The target is a bacterial thiamin/hydroxymethyl pyrimidine-binding YkoF putative domain-containing protein.

Target sequence: MLITAQFSIYPLKVENYGDYVYDTVRIVKSFGLDVTVGPTSSVTYGDSELIFKAFNEVMRQFEGKVHFVFVITLSNACPKP

Starting antibody Fv, with heavy (HC) and light (LC) chains each numbered sequentially: VH: EVQLVESGGGLVQPGGSLRLSCAASGYTSDAYLLNWVRQAPGKGLEWMGWISTYSGAAIYADSVKGRFTFSLDTSKSTAYLQMNSLRAEDTAVYYCARDNITRNMEYWGQGTLVTVSS VL: DIQMTQSPSSLSASVGDRVTITCKASQNINKDLAWYQQKPGKAPKALIYSASKLLSGVPYRFSGSGSGTDFTLTISSLQPEDFATYYCQQDKFLLYTFGQGTKVEIK

Modelled complex:
């Protein structure tokens, strides 16, 4: 189904947390998803199965490297951007 | 261990079409982007776009958008570049390059020459 | 569209010289810059990613620095195998642009 996903990642106990935030956006874009980067979060729109695969890949790439909080808000009520 | 081999280059007339192949070998479990980069004789490198091995989604540079199409055959570990409506300015060596999303284009093929001339 | 301008376009140097090549971006690209080496008739070889991080197997005489719009590749003591053309490449949001190249020639 088509959804809008707002997401932010919060790496814990690292000095280079900005690198992880930036890498998150790069990974999501590497699935062919457009990403709008905001001051506190980012937004993508597309097929829910593709978006969840992208988010899962973000978590896989950070596994064993950094502890994080990944905040995700999903909606099917937003118009296509 | 990762190797990329381009093929399918040759001489073609203006307005013609040509399909290039990029065969990958060697083991990898990582997601990557397969980039196409060209270099006209005596000129610098020009990025043409990439295709995602995870989703098959492709992004094109403006200079080739609409005329060139990227595709994948995962069963053969091969990417394709379909070139249509070729012009003299498309004469170049064409490279494929594997982009490790966080480390840029680490692996390159040897290139294949495309010559567009009457 | 992010444009990359390299300086100089070419230079002549002797073995043992310290060589500095610069790359300027038309807008802020943070540290999203890579450096490549290309010898005649060969594919490019990646040297540096994230502005300053060396890829495995790249000699330590190569170093990169900079962030924002101004970037530098330095070869601390030029070797015979370093005569080549060098390209910078911005990779902000996976939309890439190469600089025009800098040819390093033997003096």
């Amino acid at each position: 189904m088509l959804i809008t996903a707002q997401f932010s990642i919060y790496p814990l106990k690292v000095e280079n947390y900005g690198d992880y935030v930036y890498d998150t956006v790069r990974i999501v874009k590497s699935f062919g998803l457009d990403v709008t980067v905001g001051p506190t979060s980012s937004v993508t729109y597309g097929d829910s199965e593709l978006i969840f695969k992208a988010f899962n890949e973000v978590m896989r790439q950070f596994e064993g490297k950094v502890h994080f909080v990944f905040v995700i808000t999903l909606s099917n009520a937003c118009p296509k951007p | 261990e990762v190797q990329l081999v381009e093929s399918g280059g040759g001489l073609v007339q203006p307005g013609g079409s040509l399909r290039l192949s990029c065969a990958a070998s060697g083991y990898t479990s990582d997601a990557y982007l397969l980039n196409w980069v060209r270099q006209a004789p005596g000129k610098g490198l020009e990025w043409m776009g990439w295709i995602s091995t995870y989703s098959g989604a492709a992004i094109y540079a403006d200079s080739v958008k609409g005329r060139f199409t990227f595709s994948l055959d995962t069963s053969k570990s091969t990417a394709y570049l379909q070139m249509n409506s070729l012009r003299a300015e498309d004469t170049a060596v064409y490279y494929c390059a594997r982009d490790n999303i966080t480390r840029n284009m680490e692996y390159w093929g040897q290139g294949t020459l495309v010559t567009v001339s009457s | 569209d992010i444009q990359m301008t390299q300086s100089p376009s070419s230079l002549s140097a002797s073995v043992g010289d310290r060589v500095t090549i610069t790359c300027k971006a038309s807008q802020n690209i943070n540290k999203d810059l890579a450096w490549y080496q290309q010898k005649p008739g060969k594919a490019p070889k990646a040297l540096i990613y994230s502005a300053s991080k060396l890829l495995s197997g790249v000699p330590y005489r190569f170093s990169g620095s900079g962030s924002g719009t101004d970037f530098t590749l330095t070869i601390s003591s030029l070797q015979p195998e370093d005569f080549a053309t060098y390209y910078c490449q911005q990779d902000k949001f996976l939309l890439y642009t190469f600089g025009q190249g800098t040819k390093v020639e033997i003096k």

All structures and binding effects here were predicted by computation, and none was measured.

## Design 1: HC 55 and LC 93

HC S55→F + LC F93→E was predicted to weaken binding greatly. The serine had rested against target F31 and hydrogen-bonded to its backbone, while LC F93 lay against target K29. The variant had no reliable pose. Replacing a small hydrogen-bonding residue with a bulky ring may have hurt, though either substitution could be responsible.

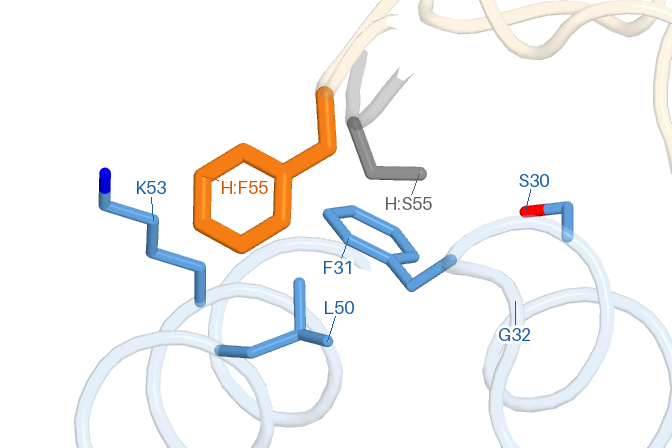
HC S55→F near target S30, F31 and G32, with the old side chain gray, the new one orange and target residues blue. The close-ups each come from a single predicted structure, whose polar contacts are dashed; the text counts only contacts that most of the models share.

## Design 2: LC 94

With LC L94→F, predicted affinity was much lower than for the starting design. The leucine had nestled against target R26, K29 and S30, and this change alone left the binding arrangement uncertain. Both side chains are hydrophobic, so the problem was probably the size and shape of the rigid ring.

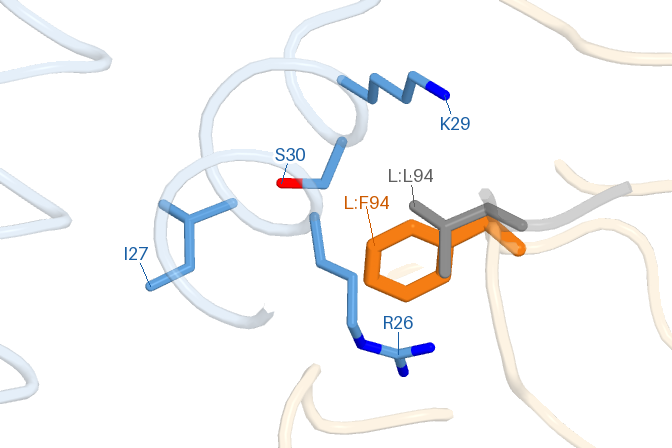
LC L94→F beside target R26, K29 and S30.

## Design 3: HC 101, HC 102 and LC 93

HC I101→K + HC T102→S + LC F93→Y was predicted to diminish binding. HC I101 had touched target R26 and S30, HC T102 had met target D23, and LC F93 had met target K29. The new contacts could not be established. A lysine near the positive R26 is a plausible liability, but it was not tested alone.

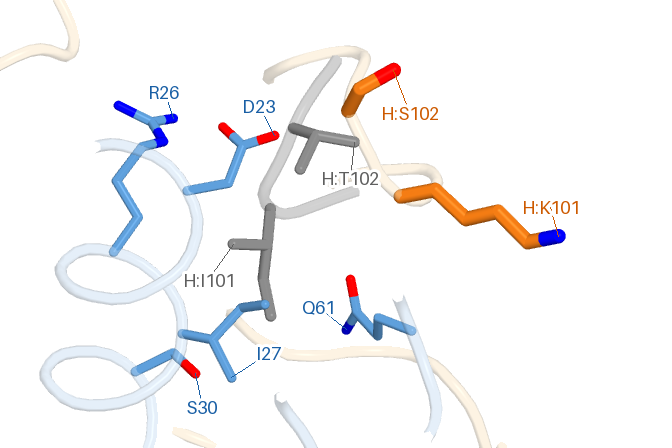
HC I101→K + HC T102→S overlaid on the earlier pose, with target D23, R26 and S30.

## Design 4: HC 54 and HC 55

Predicted affinity was far lower with HC Y54→I + HC S55→F. Both original residues had contacted target F31, with the tyrosine also reaching target E57, and no convincing pose emerged without them. This second loss involving HC F55 added to the suspicion that the position has little room.

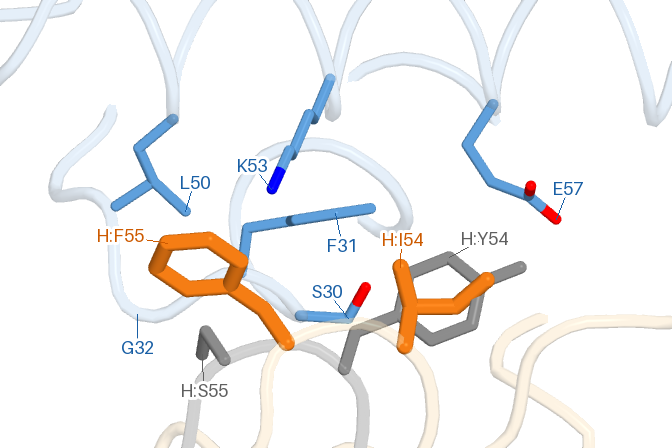
HC Y54→I + HC S55→F near target F31, L50 and E57.

## Design 5: HC 54

HC Y54→N left predicted affinity about the same, so the starting design was kept. Asparagine still touched target F31 but lost target E57, which now met HC A31 and sat near the like-charged HC D30. The aromatic ring at HC 54 therefore seemed dispensable.

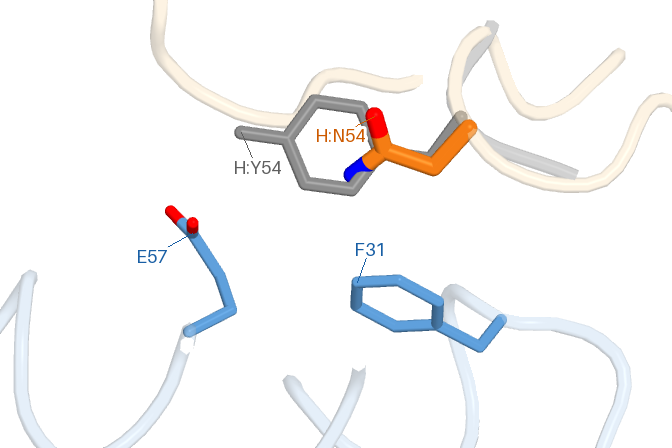
HC Y54→N with target F31 and E57.

## Design 6: HC 33, HC 102 and LC 93

HC L33→A + HC T102→K + LC F93→Q was predicted to weaken binding sharply. The original residues had contacted target S30, D23 and K29, respectively. Lysine could in principle pair with D23, but there was no dependable pose to support that. Trimming the leucine may have left a gap beside S30.

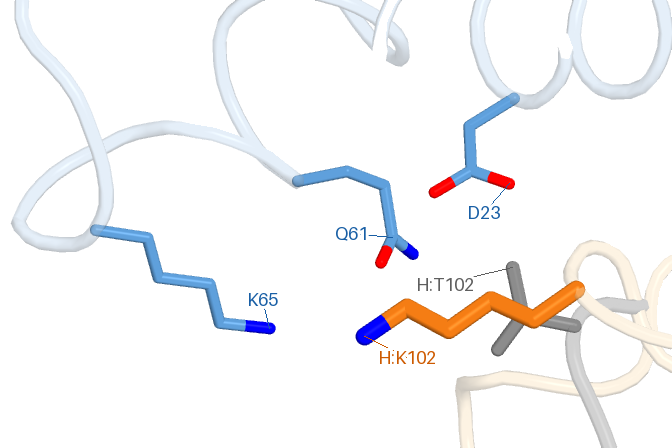
HC T102→K near target D23, Q61 and K65.

## Design 7: LC 91, LC 93 and LC 94

LC D91→L + LC F93→H + LC L94→Y gave much lower predicted affinity. This loop had held target R26 through a salt bridge from LC D91, while the other two residues leaned on target K29. The variant could not be placed reliably. Losing the charge and adding a ring at LC 94 are both possible causes.

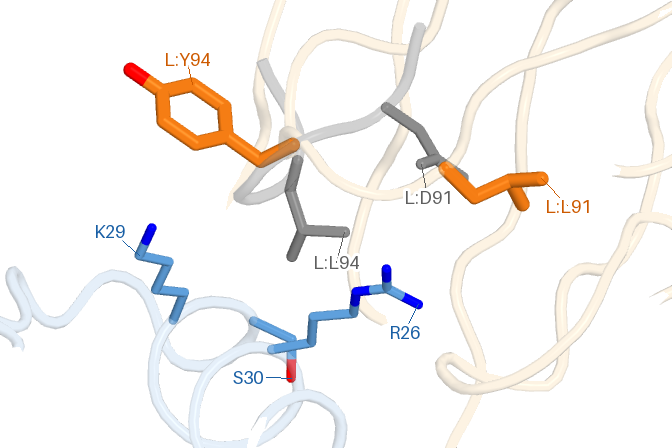
LC D91→L + LC L94→Y beside target R26, K29 and S30.

## Design 8: HC 104 and LC 93

HC N104→R + LC F93→A was predicted to boost binding, making this the best design so far. The asparagine had made no lasting contact, whereas arginine lay against target R26 despite their shared charge. Arginines can stack their flat ends, especially with acidic residues nearby.

Alanine gave up the contact with target K29, which gained a salt bridge to LC D32 and a hydrogen bond to the LC K92 backbone. Removing the ring may have let K29 find polar partners. Other contacts shifted too, including the loss of LC L94 against target S30, and neither substitution can take sole credit.

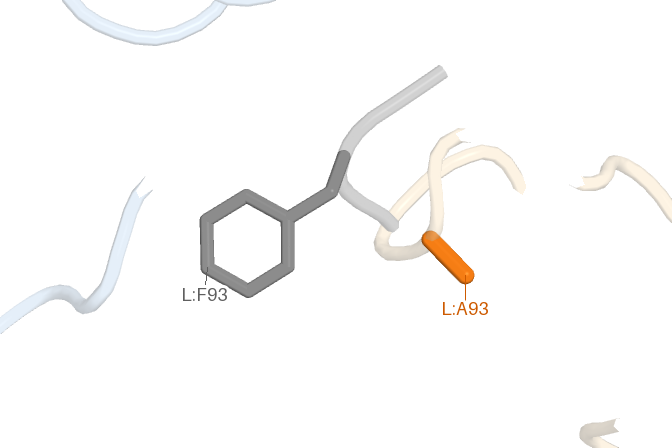
LC F93→A, with the old binder overlaid on the new pose.

## Design 9: HC 54, HC 57 and HC 101

Adding HC Y54→P + HC A57→I + HC I101→L to design 8 was predicted to strengthen binding, and all three were carried forward. Proline kept the contacts with target F31 and E57, though it lost tyrosine's hydrogen bond to target Q61. Isoleucine settled against F31, which alanine had only grazed. Leucine retained contact with target I27 and S30, along with a backbone hydrogen bond to target R26. Better hydrophobic cover for F31 is one possible explanation for the combined gain.

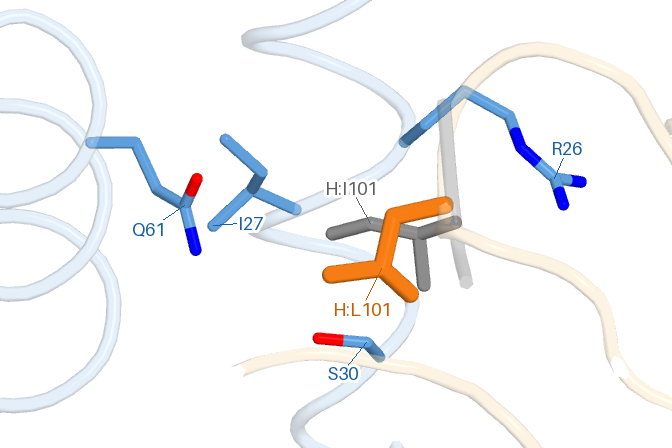
HC I101→L among target R26, I27, S30 and Q61.

## Design 10: LC 91

With LC D91→L, predicted affinity was lower than for design 9. The salt bridge to target R26 gave way to a backbone hydrogen bond, and the bridge between LC D32 and target K29 also disappeared. A negative charge apparently suited this basic patch better than a hydrocarbon side chain.

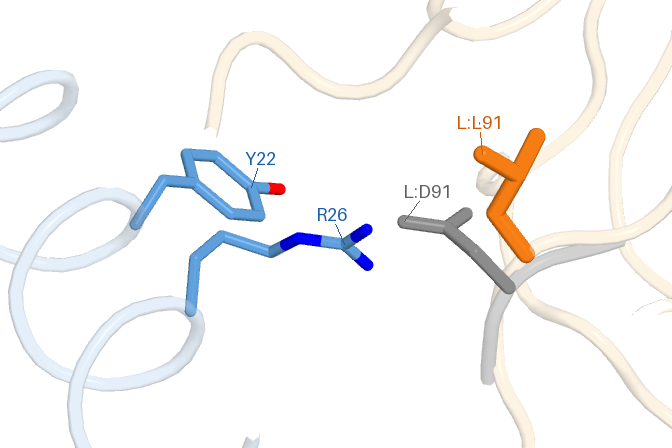
LC D91→L with target Y22 and R26.

## Design 11: HC 101

HC L101→G was predicted to diminish binding severely. Glycine removed the side chain that had rested on target I27 and S30, leaving no trustworthy pose. Lost packing and a more flexible loop could both have contributed.

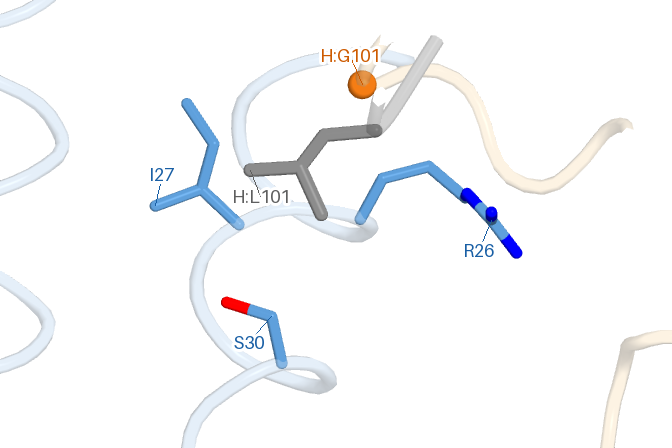
HC L101→G overlaid on the earlier pose, beside target R26, I27 and S30.

## Design 12: HC 55 and LC 30

Predicted affinity was essentially unchanged by HC S55→N + LC N30→Q, and design 9 remained the best design so far. Asparagine preserved serine's hydrogen bond to the target S30 backbone and its contact with target F31, suggesting that another small polar residue fits here. Glutamine added a hydrogen bond to the target V37 backbone, with no evident net benefit.

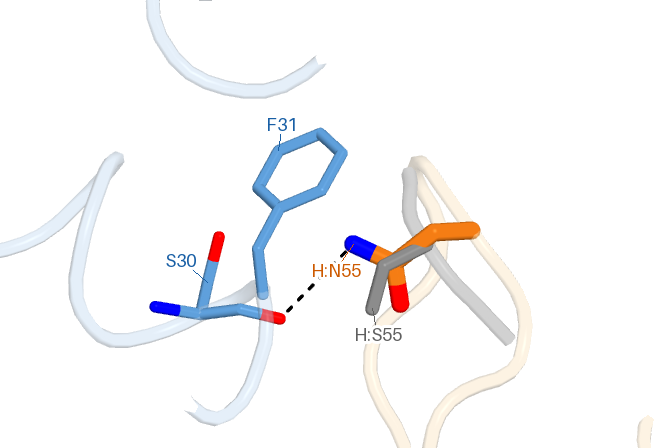
HC S55→N beside target S30 and F31.

## Design 13: HC 104 and LC 49

HC R104→Y + LC Y49→F was predicted to weaken binding greatly. The arginine had lain against target R26, whereas the framework tyrosine had no consistent target contact. That makes HC 104 the likelier cause, but the paired change and an uncertain pose leave the question open.

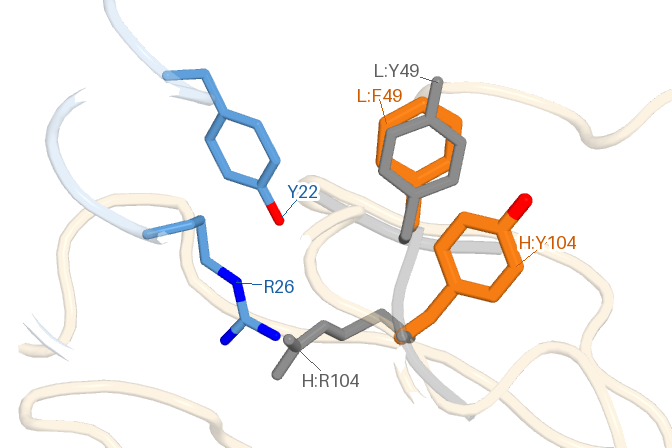
HC R104→Y + LC Y49→F overlaid on the earlier pose, with target Y22 and R26.

## Design 14: HC 33 and HC 52

After HC L33→Q + HC S52→L, predicted affinity was far lower. Both original residues had held target S30, leucine by packing and serine by hydrogen-bonding to its backbone. No clear pose remained. Reversing the polar and nonpolar roles probably spoiled a close fit.

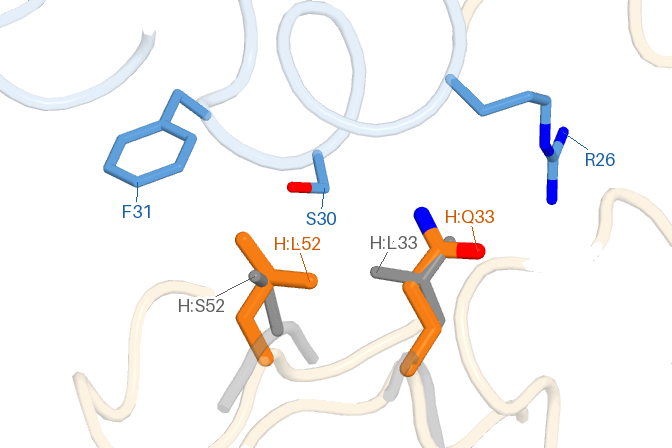
HC L33→Q + HC S52→L overlaid on the earlier pose, near target R26, S30 and F31.

## Design 15: LC 94

LC L94→Y was predicted to diminish binding drastically. In design 9 the leucine lay against target K29, G32 and L33, and the tyrosine variant could not be positioned with confidence. As with phenylalanine, an aromatic ring seemed a poor fit, even though the surrounding contacts had shifted.

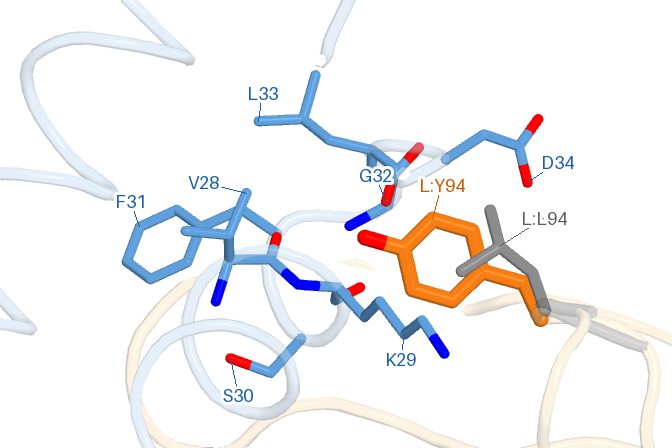
LC L94→Y overlaid on the earlier pose, near target K29, G32 and L33.

## Design 16: HC 101

HC L101→R gave much lower predicted affinity. Arginine formed a salt bridge with target D23, but it approached the positive target K65 and abandoned target I27 and S30. The contact between HC T102 and D23 was lost, as was the bridge from LC D32 to target K29. The new charge pair apparently could not repay those costs.

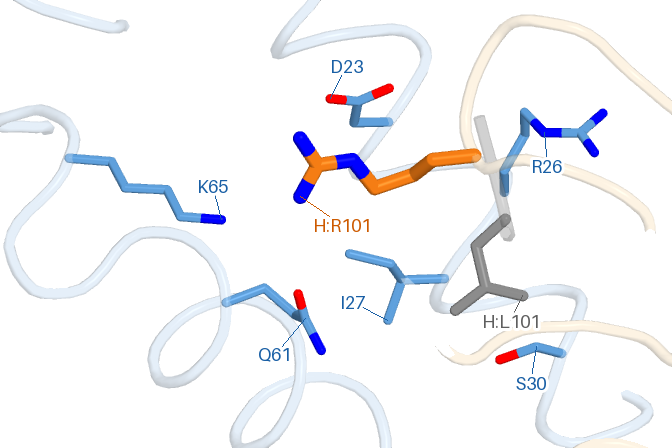
HC L101→R among target D23, I27, S30 and K65.

## Design 17: LC 31

LC K31→T was predicted to strengthen binding relative to design 9 and was kept. Neither residue made a persistent target contact. Elsewhere, HC D30 and HC A31 engaged target Q61 and HC S52 settled against target S30, while HC L101 lost its backbone hydrogen bond to target R26. Any effect was presumably indirect, and the contacts do not show how it arose.

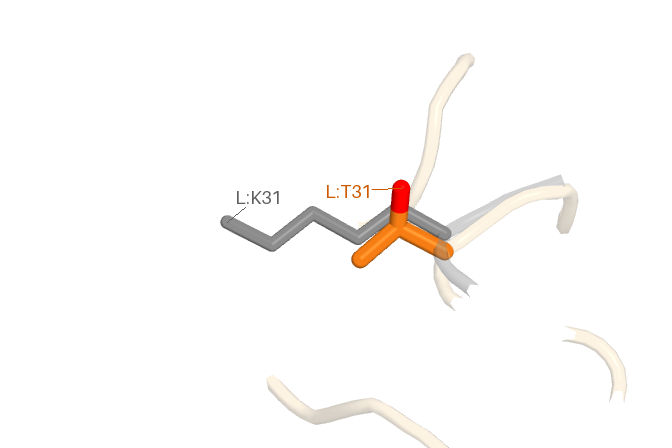
A close-up of LC K31→T.

## What this target wants

Design 17 was the best overall, with far higher predicted affinity than the start and a confidently modelled interface. It carried HC Y54→P + HC A57→I + HC I101→L + HC N104→R + LC K31→T + LC F93→A.

Final sequence: VH: EVQLVESGGGLVQPGGSLRLSCAASGYTSDAYLLNWVRQAPGKGLEWMGWISTPSGIAIYADSVKGRFTFSLDTSKSTAYLQMNSLRAEDTAVYYCARDNLTRRMEYWGQGTLVTVSS VL: DIQMTQSPSSLSASVGDRVTITCKASQNINTDLAWYQQKPGKAPKALIYSASKLLSGVPYRFSGSGSGTDFTLTISSLQPEDFATYYCQQDKALLYTFGQGTKVEIK

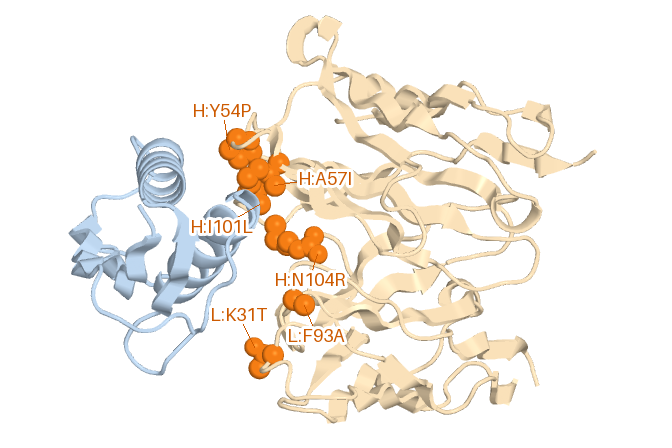
The final complex, with the target pale blue, the binder pale orange and the side chains that differ from the start as orange spheres.

The predictions favor a close fit around target R26, K29, S30 and F31. Aliphatic side chains supplied much of it: leucines at HC 33 and HC 101 against S30, isoleucine at HC 57 against F31, and leucine at LC 94 against K29 and the following loop. Small polar residues at HC 52 and HC 55 hydrogen-bonded to the target backbone, while HC 54 was more permissive.

Around that core, the predictions favor acidic residues near the target's basic patch. Aspartate was preferred to leucine at LC 91, although in the final model HC D99 supplied the salt bridge to R26, and the LC 91 and LC 92 backbones held K29. HC R104 and LC A93 are supported as a pair, and LC T31 on its own.

The predictions argue against aromatic rings at LC 94, glycine or positive charge at HC 101 and, less certainly, bulky residues at HC 52 or HC 55. Here, preserving the packing appeared to matter more than adding a salt bridge or hydrogen bond.